The binder covered a face of a cold shock domain-containing protein from Enterobacterales, a surface formed mainly by strands, where exposed aromatic and aliphatic side chains lay among charged residues. The binder was a nanobody, numbered here sequentially along its chain. All structures and outcomes described are computed predictions, with no affinity measurements behind them.

Target sequence: MNDGFINVYNELKGFGFIRRKKGRDLIFDYKDISMPYDNFEICRDLKVEFDVVKTPKGYRAINIRII

Starting nanobody: QVQLQESGGGLVQAGGSLRLSCAASGNTDSIAETGWYRQAPGKERELVASIYFNGRTDYADSVKGRFTISRDNAKNTVYLQMNSLKPEDTAVYYCAATVVSDGSPGSYGIDFGEYWGQGTQVTVSS

Predicted structure:
Amino acid sequence: MNDGFINVYNELKGFGFIRRKKGRDLIFDYKDISMPYDNFEICRDLKVEFDVVKTPKGYRAINIRII
Amino acid sequence: QVQLQESGGGLVQAGGSLRLSCAASGNTDSIAETGWYRQAPGKERELVASIYFNGRTDYADSVKGRFTISRDNAKNTVYLQMNSLKPEDTAVYYCAATVVSDGSPGSYGIDFGEYWGQGTQVTVSS
Repeated sequence: MNDGFINVYNELKGFGFIRRKKGRDLIFDYKDISMPYDNFEICRDLKVEFDVVKTPKGYRAINIRII
Repeated sequence: QVQLQESGGGLVQAGGSLRLSCAASGNTDSIAETGWYRQAPGKERELVASIYFNGRTDYADSVKGRFTISRDNAKNTVYLQMNSLKPEDTAVYYCAATVVSDGSPGSYGIDFGEYWGQGTQVTVSS
């Protein structure tokens, strides 16, 4: 199970970084977050679960669920 | 499309100070995050400090109060000021950056890349 918290979010460009206990922060796209309701605000310190995908350019988080 | 060059490593006595530099070249306007990492022999690479596009900084607990990360946008350089050095700070220090840009046509969401420098040795003698 992968979990962490949203450490930084760029609202204008729709990306952010998830801090986890070990390893480099994981970049994410806001489109990969399952929003719990309309107009939910993505912000720092939200606790999340997610999957990690390795790409040729690095690692990213997907299937992000707010917990 | 971003190149990173570390400098400033060396040998220093315990209690001393060093300043590391991470000079970036290429598409530096797209850098969203720069971090310093370190790896001692036989250990895993660990995060030391990070600085983000919005100026936020974060530190590993082991270096809080002793190390400071900063950025000079005019020089495209990120610094790590290391004070009150201890023998356990001995490691190869790497800088790494995450670059973010608009995705290509047909691609999913943002496009990004992770880039690493070659590393610089820091040795703290007792």

The nanobody's CDR1 lay against target Phe15 and Phe17, CDR2 covered Asn7, Val8 and Arg19, and CDR3 reached across Ile27 to the stretch from Lys57 to Arg60. Each mutant was made from, and compared with, the running best.

## Y108A

Binder Tyr108, in CDR3, touched and hydrogen-bonded to target Asp32. Replacing it with alanine was predicted to improve binding, and this mutant became the running best. Ala108 only grazed target Lys31, so the contacts did not explain the gain.

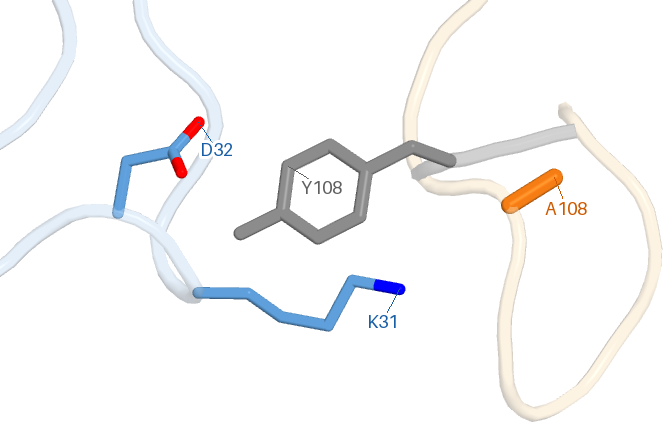
Y108A near target Lys31 and Asp32, with the old side chain gray, the new one orange and target residues blue. These views use one predicted model apiece and draw its polar contacts as dashes; only those that persist from model to model count as bonds in the text.

## G113Y

This substitution added a ring at CDR3 Gly113, which had only brushed target Lys57. Predicted binding was reduced. Tyr113 lay against Lys57 and hydrogen-bonded to it, but neighboring contacts shifted, and binder Ile110 lost target Phe15 and Ile27. The loop may have needed glycine's flexibility.

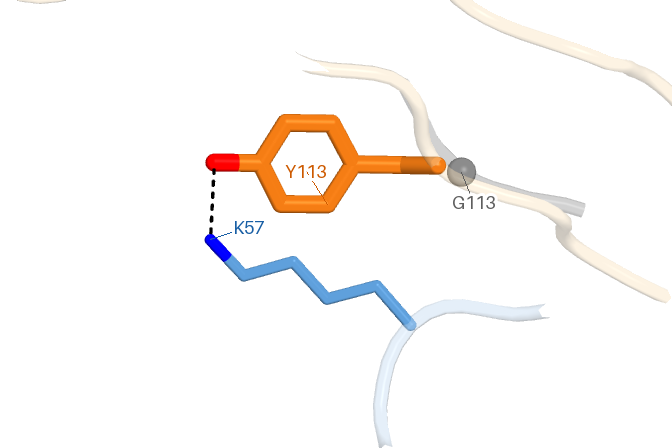
G113Y beside target Lys57.

## I110T

Binder Ile110, in CDR3, rested on target Phe15, Ile27 and Asp29, with a backbone hydrogen bond to the last. The threonine mutant was a poorer predicted binder. Thr110 made no lasting contact, probably because a smaller, polar side chain suited this largely hydrophobic patch less well.

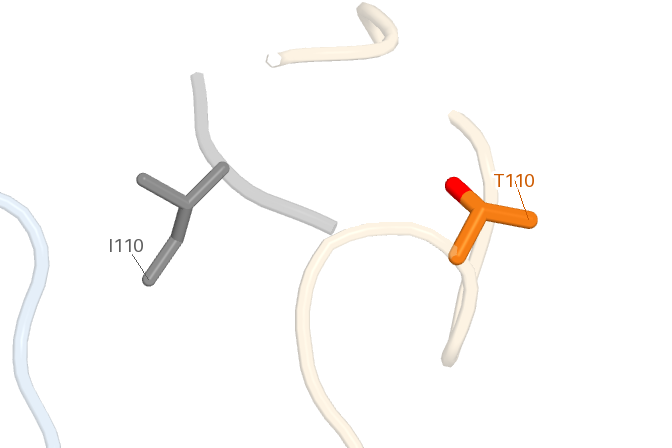
I110T, with the old binder overlaid on the new pose and no target residue near enough to draw.

## D111F

CDR3 Asp111 formed a salt bridge with target Lys57. Phenylalanine in its place was predicted to destabilize the complex greatly. The ring found no stable partner, and binder Ile110 lost target Ile27. Giving up the charge pair for nothing was the likely cost.

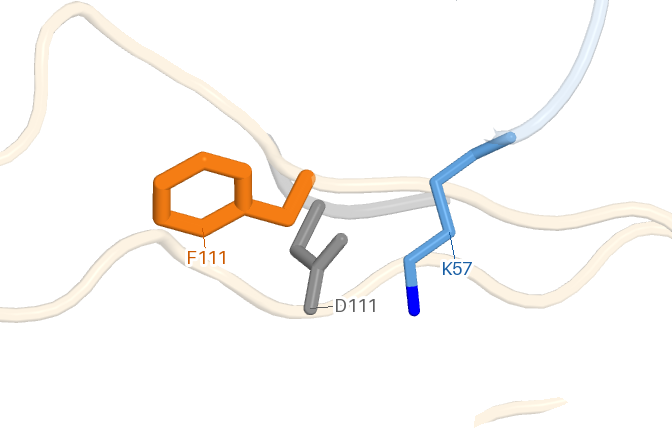
D111F and target Lys57.

## V100Y

Binder Val100, also in CDR3, sat against target Phe15 and Ile27. Tyrosine here was predicted to impair binding. It kept both contacts and added a hydrogen bond to target Asp29, but binder Ile110 lost Phe15 and Ile27, suggesting that the ring crowded out a useful neighbor.

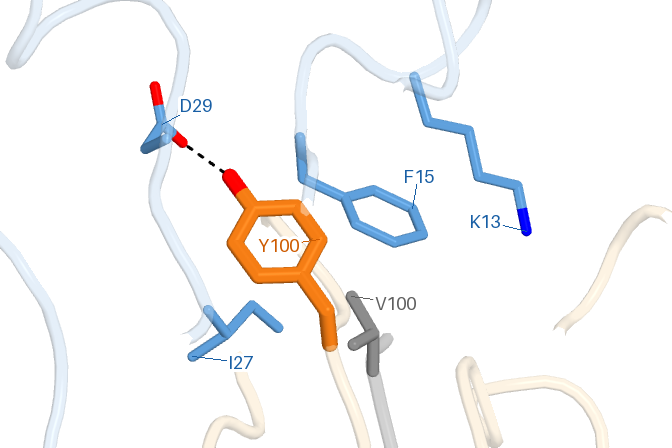
V100Y with target Lys13, Phe15, Ile27 and Asp29.

## E33Y + P105I + Y115W

In CDR1, Glu33 touched target Phe17; in CDR3, Pro105 had no persistent contact and Tyr115 skimmed target Arg24. Together the substitutions were predicted to boost binding, and all were carried into the new running best.

Tyr33 contacted target Phe17 and Asp25, Ile105 reached Lys13, and the Trp115 backbone hydrogen-bonded to Arg24. Binder Tyr37 also gained a hydrogen bond to the target Asp25 backbone. Broader coverage and removal of a negative charge near Asp25 may have helped, but no single substitution could be credited.

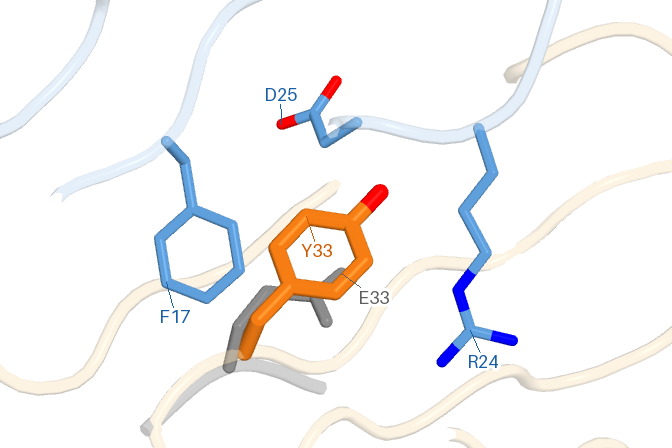
E33Y with target Phe17, Arg24 and Asp25.

## R56Y + A97S + I110T

CDR2 Arg56 hydrogen-bonded to target Asn7 and lay against the like-charged Arg44. In CDR3, the Ala97 backbone bonded to target Arg24, while Ile110 covered Phe15, Ile27 and Asp29. The combination was predicted to diminish binding.

Tyr56 touched target Val8 and Arg44 but gave up the Asn7 bond, Ser97 kept the backbone bond, and Thr110 again disengaged. I110T had been unfavorable alone and may have accounted for the decline.

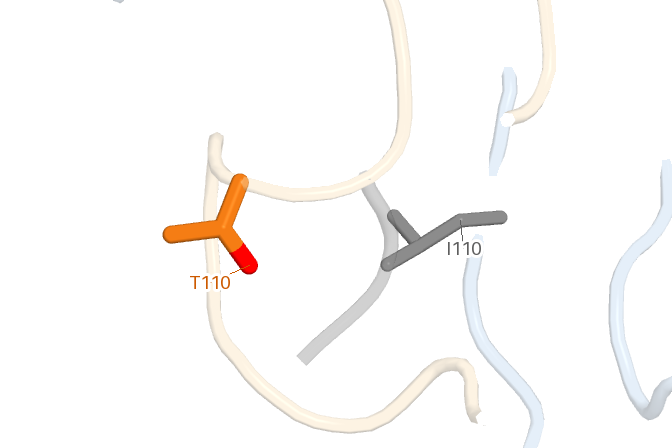
I110T in the combined mutant, with the old binder overlaid on the new pose and no target residue within drawing range.

## Y33G

This substitution removed the side chain of binder Tyr33, which lay against target Phe17 and Asp25. Predicted binding was sharply reduced. Gly33 scarcely reached Phe17, and binder Tyr37 lost its bond to the Asp25 backbone. The tyrosine apparently both filled space and supported nearby contacts.

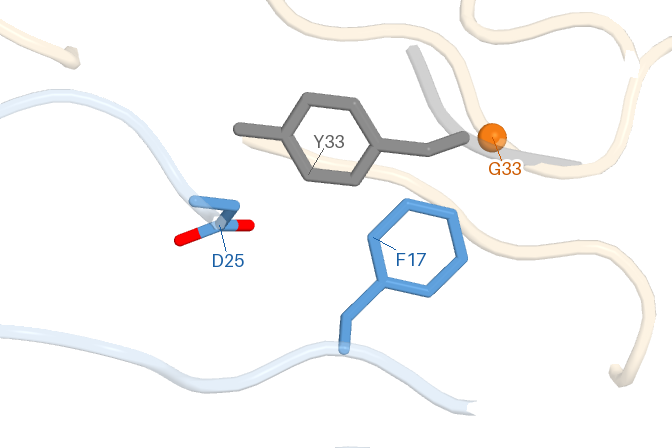
Y33G with target Phe17 and Asp25.

## Y33N + A97V + F112L

Binder Tyr33 contacted target Phe17 and Asp25, the Ala97 backbone bonded to Arg24, and CDR3 Phe112 spanned Ile27, Gly58, Tyr59 and Arg60. This mutant was a much poorer predicted binder. Val97 kept its backbone bond, but Asn33 lost target Asp25 and Leu112 lost Gly58 and Tyr59. Shrinking both aromatic residues probably left gaps, though their effects could not be separated.

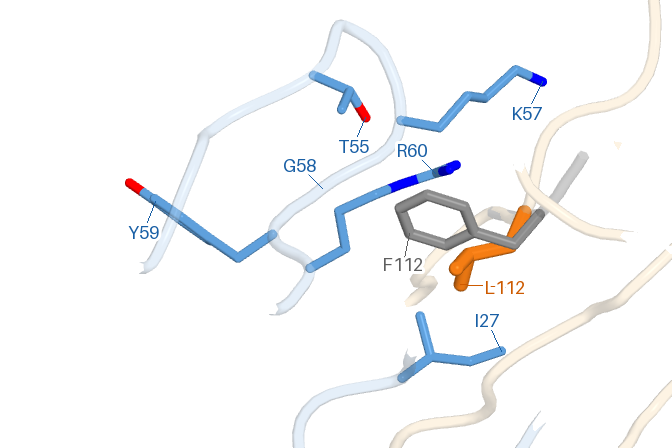
F112L with target Ile27, Thr55, Lys57, Gly58, Tyr59 and Arg60.

## F112P

Here binder Phe112 alone was replaced, at its seat against target Ile27 and Gly58 through Arg60. Proline was predicted to destabilize the complex. Like leucine, it retained only Ile27 and Arg60, suggesting that a broad ring was needed to cover this surface.

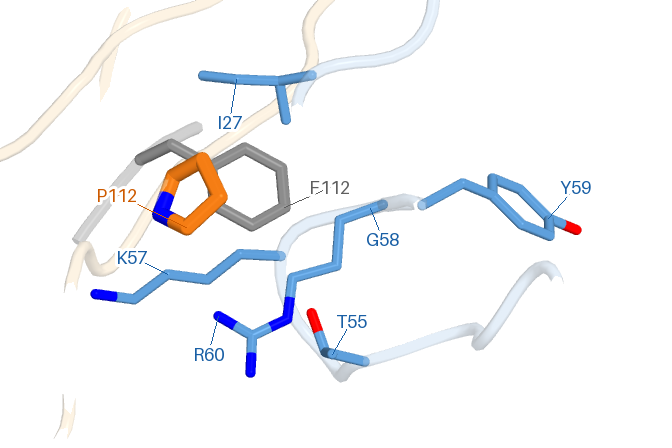
F112P with target Ile27, Thr55, Lys57, Gly58, Tyr59 and Arg60.

## A96P

Binder Ala96, at the base of CDR3, made only glancing contact with target Arg24. Proline was predicted to impair binding severely. Pro96 pressed against Arg24, but binder Trp115 lost its backbone bond to that residue. Proline, which is rigid and lacks an amide hydrogen, may have distorted the base of the loop.

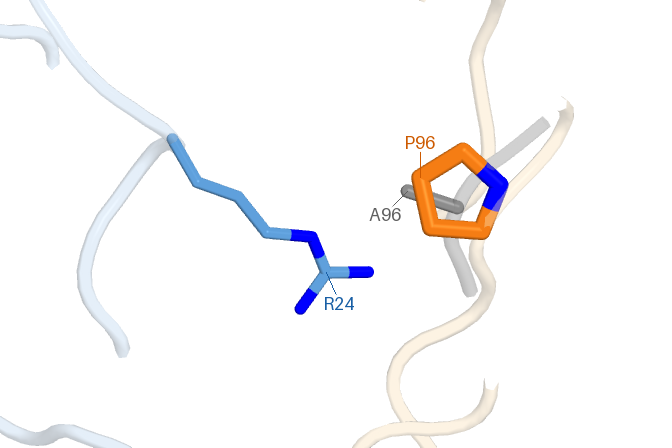
A96P beside target Arg24.

## Y33F

This substitution removed just the hydroxyl from binder Tyr33, next to target Phe17 and Asp25. It was predicted to diminish binding greatly. Phe33 kept both contacts, yet binder Tyr37 lost its hold on target Arg24 and the Asp25 backbone. A ring alone did not suffice, perhaps because the hydroxyl suited the polar surroundings of Asp25.

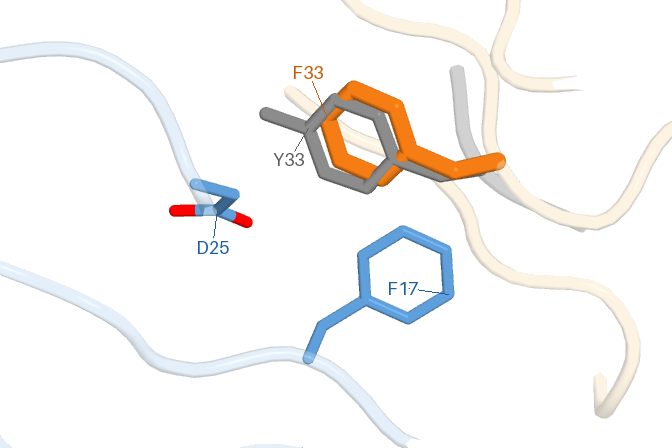
Y33F with target Phe17 and Asp25.

## T98I

CDR3 Thr98 touched target Phe17 and hydrogen-bonded to Arg24. The isoleucine mutant was a better predicted binder and became the running best. Ile98 kept Phe17 but gave up the hydrogen bond, while binder Tyr33 and Ser50 gained hydrogen bonds to target Asp25. A nonpolar side chain probably fitted the phenylalanine better and may have helped seat those neighbors.

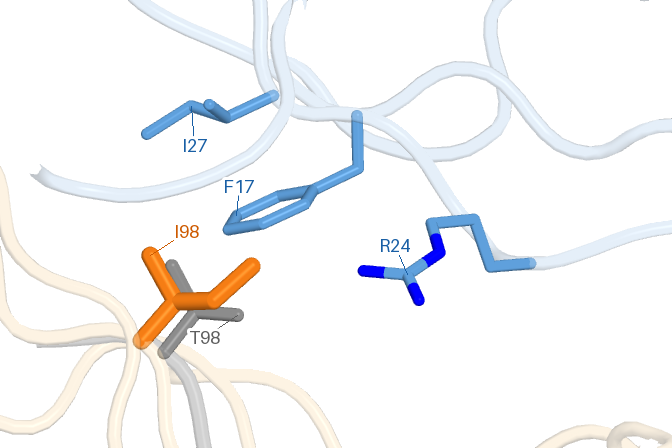
T98I with target Phe17, Arg24 and Ile27.

## Y33G + S104M + D111E

Binder Tyr33 touched target Phe17 and now hydrogen-bonded to Asp25, and Asp111 paired with Lys57. CDR3 Ser104 nestled against target Gly14 and Tyr30, hydrogen-bonding to Asp29 and, through its backbone, to Lys13 and Lys31. With all three replaced, predicted binding was greatly reduced.

None of the new residues held a contact, not even the still negative Glu111. Since Y33G had been very unfavorable alone, the cost of the other substitutions remained uncertain.

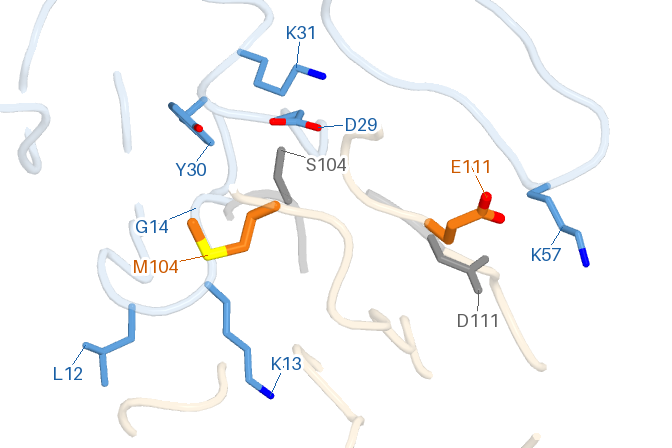
S104M and D111E with target Leu12, Lys13, Gly14, Asp29, Tyr30, Lys31 and Lys57.

## D58Q

CDR2 Asp58 hydrogen-bonded to target Asn7 and touched Arg19. With glutamine, predicted binding was essentially unchanged, and the running best stood. Gln58 preserved both interactions, suggesting that a polar group served here without a negative charge.

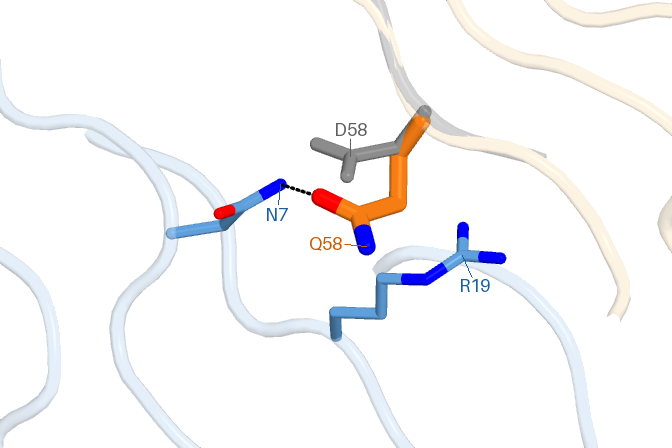
D58Q with target Asn7 and Arg19.

## S107G

Binder Ser107, in CDR3, hydrogen-bonded through its backbone to target Lys31. Glycine left predicted binding about the same and was not carried forward. The bond survived, as was plausible for one that required no side chain.

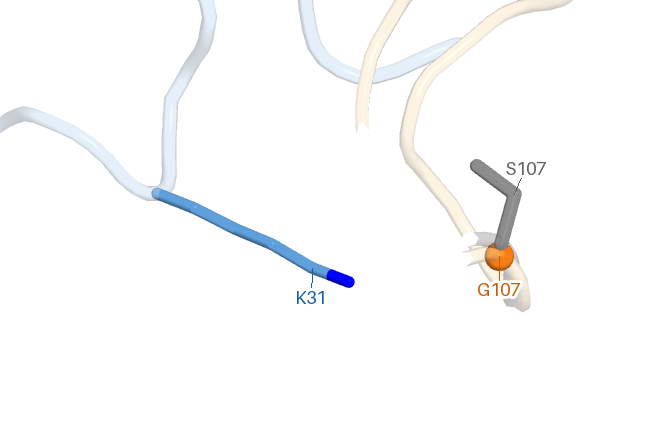
S107G beside target Lys31.

## The resulting design

The best design overall was the T98I mutant, which carried E33Y + T98I + P105I + Y108A + Y115W. It was a far better predicted binder than the starting nanobody, with a confidently modelled interface.

Final nanobody: QVQLQESGGGLVQAGGSLRLSCAASGNTDSIAYTGWYRQAPGKERELVASIYFNGRTDYADSVKGRFTISRDNAKNTVYLQMNSLKPEDTAVYYCAAIVVSDGSIGSAGIDFGEWWGQGTQVTVSS

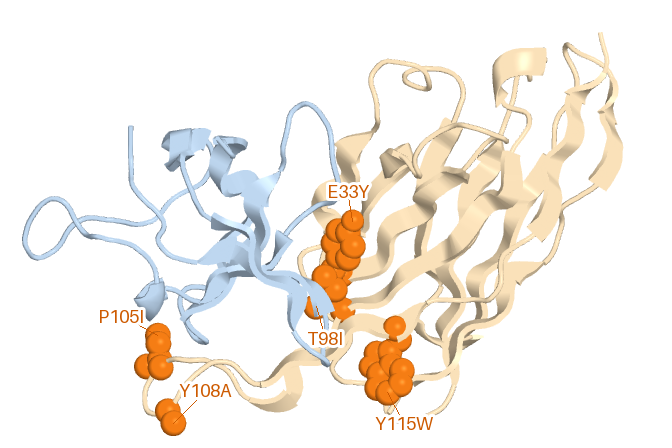
The final complex, with the target pale blue, the binder pale orange and side chains differing from the start shown as orange spheres.

The predictions favored nonpolar cover for target Phe15, Phe17 and Ile27, supplied by binder Ile98, Ile110 and a compact Val100, with the Phe112 ring extending to target Gly58 through Arg60. At the polar margins they favored tyrosine at binder position 33, ring against target Phe17 and hydroxyl by Asp25, and aspartate at 111 opposite target Lys57. Binder Tyr52, Phe53, Ser104 and Glu114 also carried the modelled interface, though none was tested alone. Positions 58 and 107 tolerated the changes tried.

The predictions disfavored proline at binder position 96, tyrosine at 100 or 113, smaller residues at 110 or 112, and loss of the hydroxyl at 33. An added hydrogen bond did not pay when it came at the expense of the hydrophobic contacts beside it.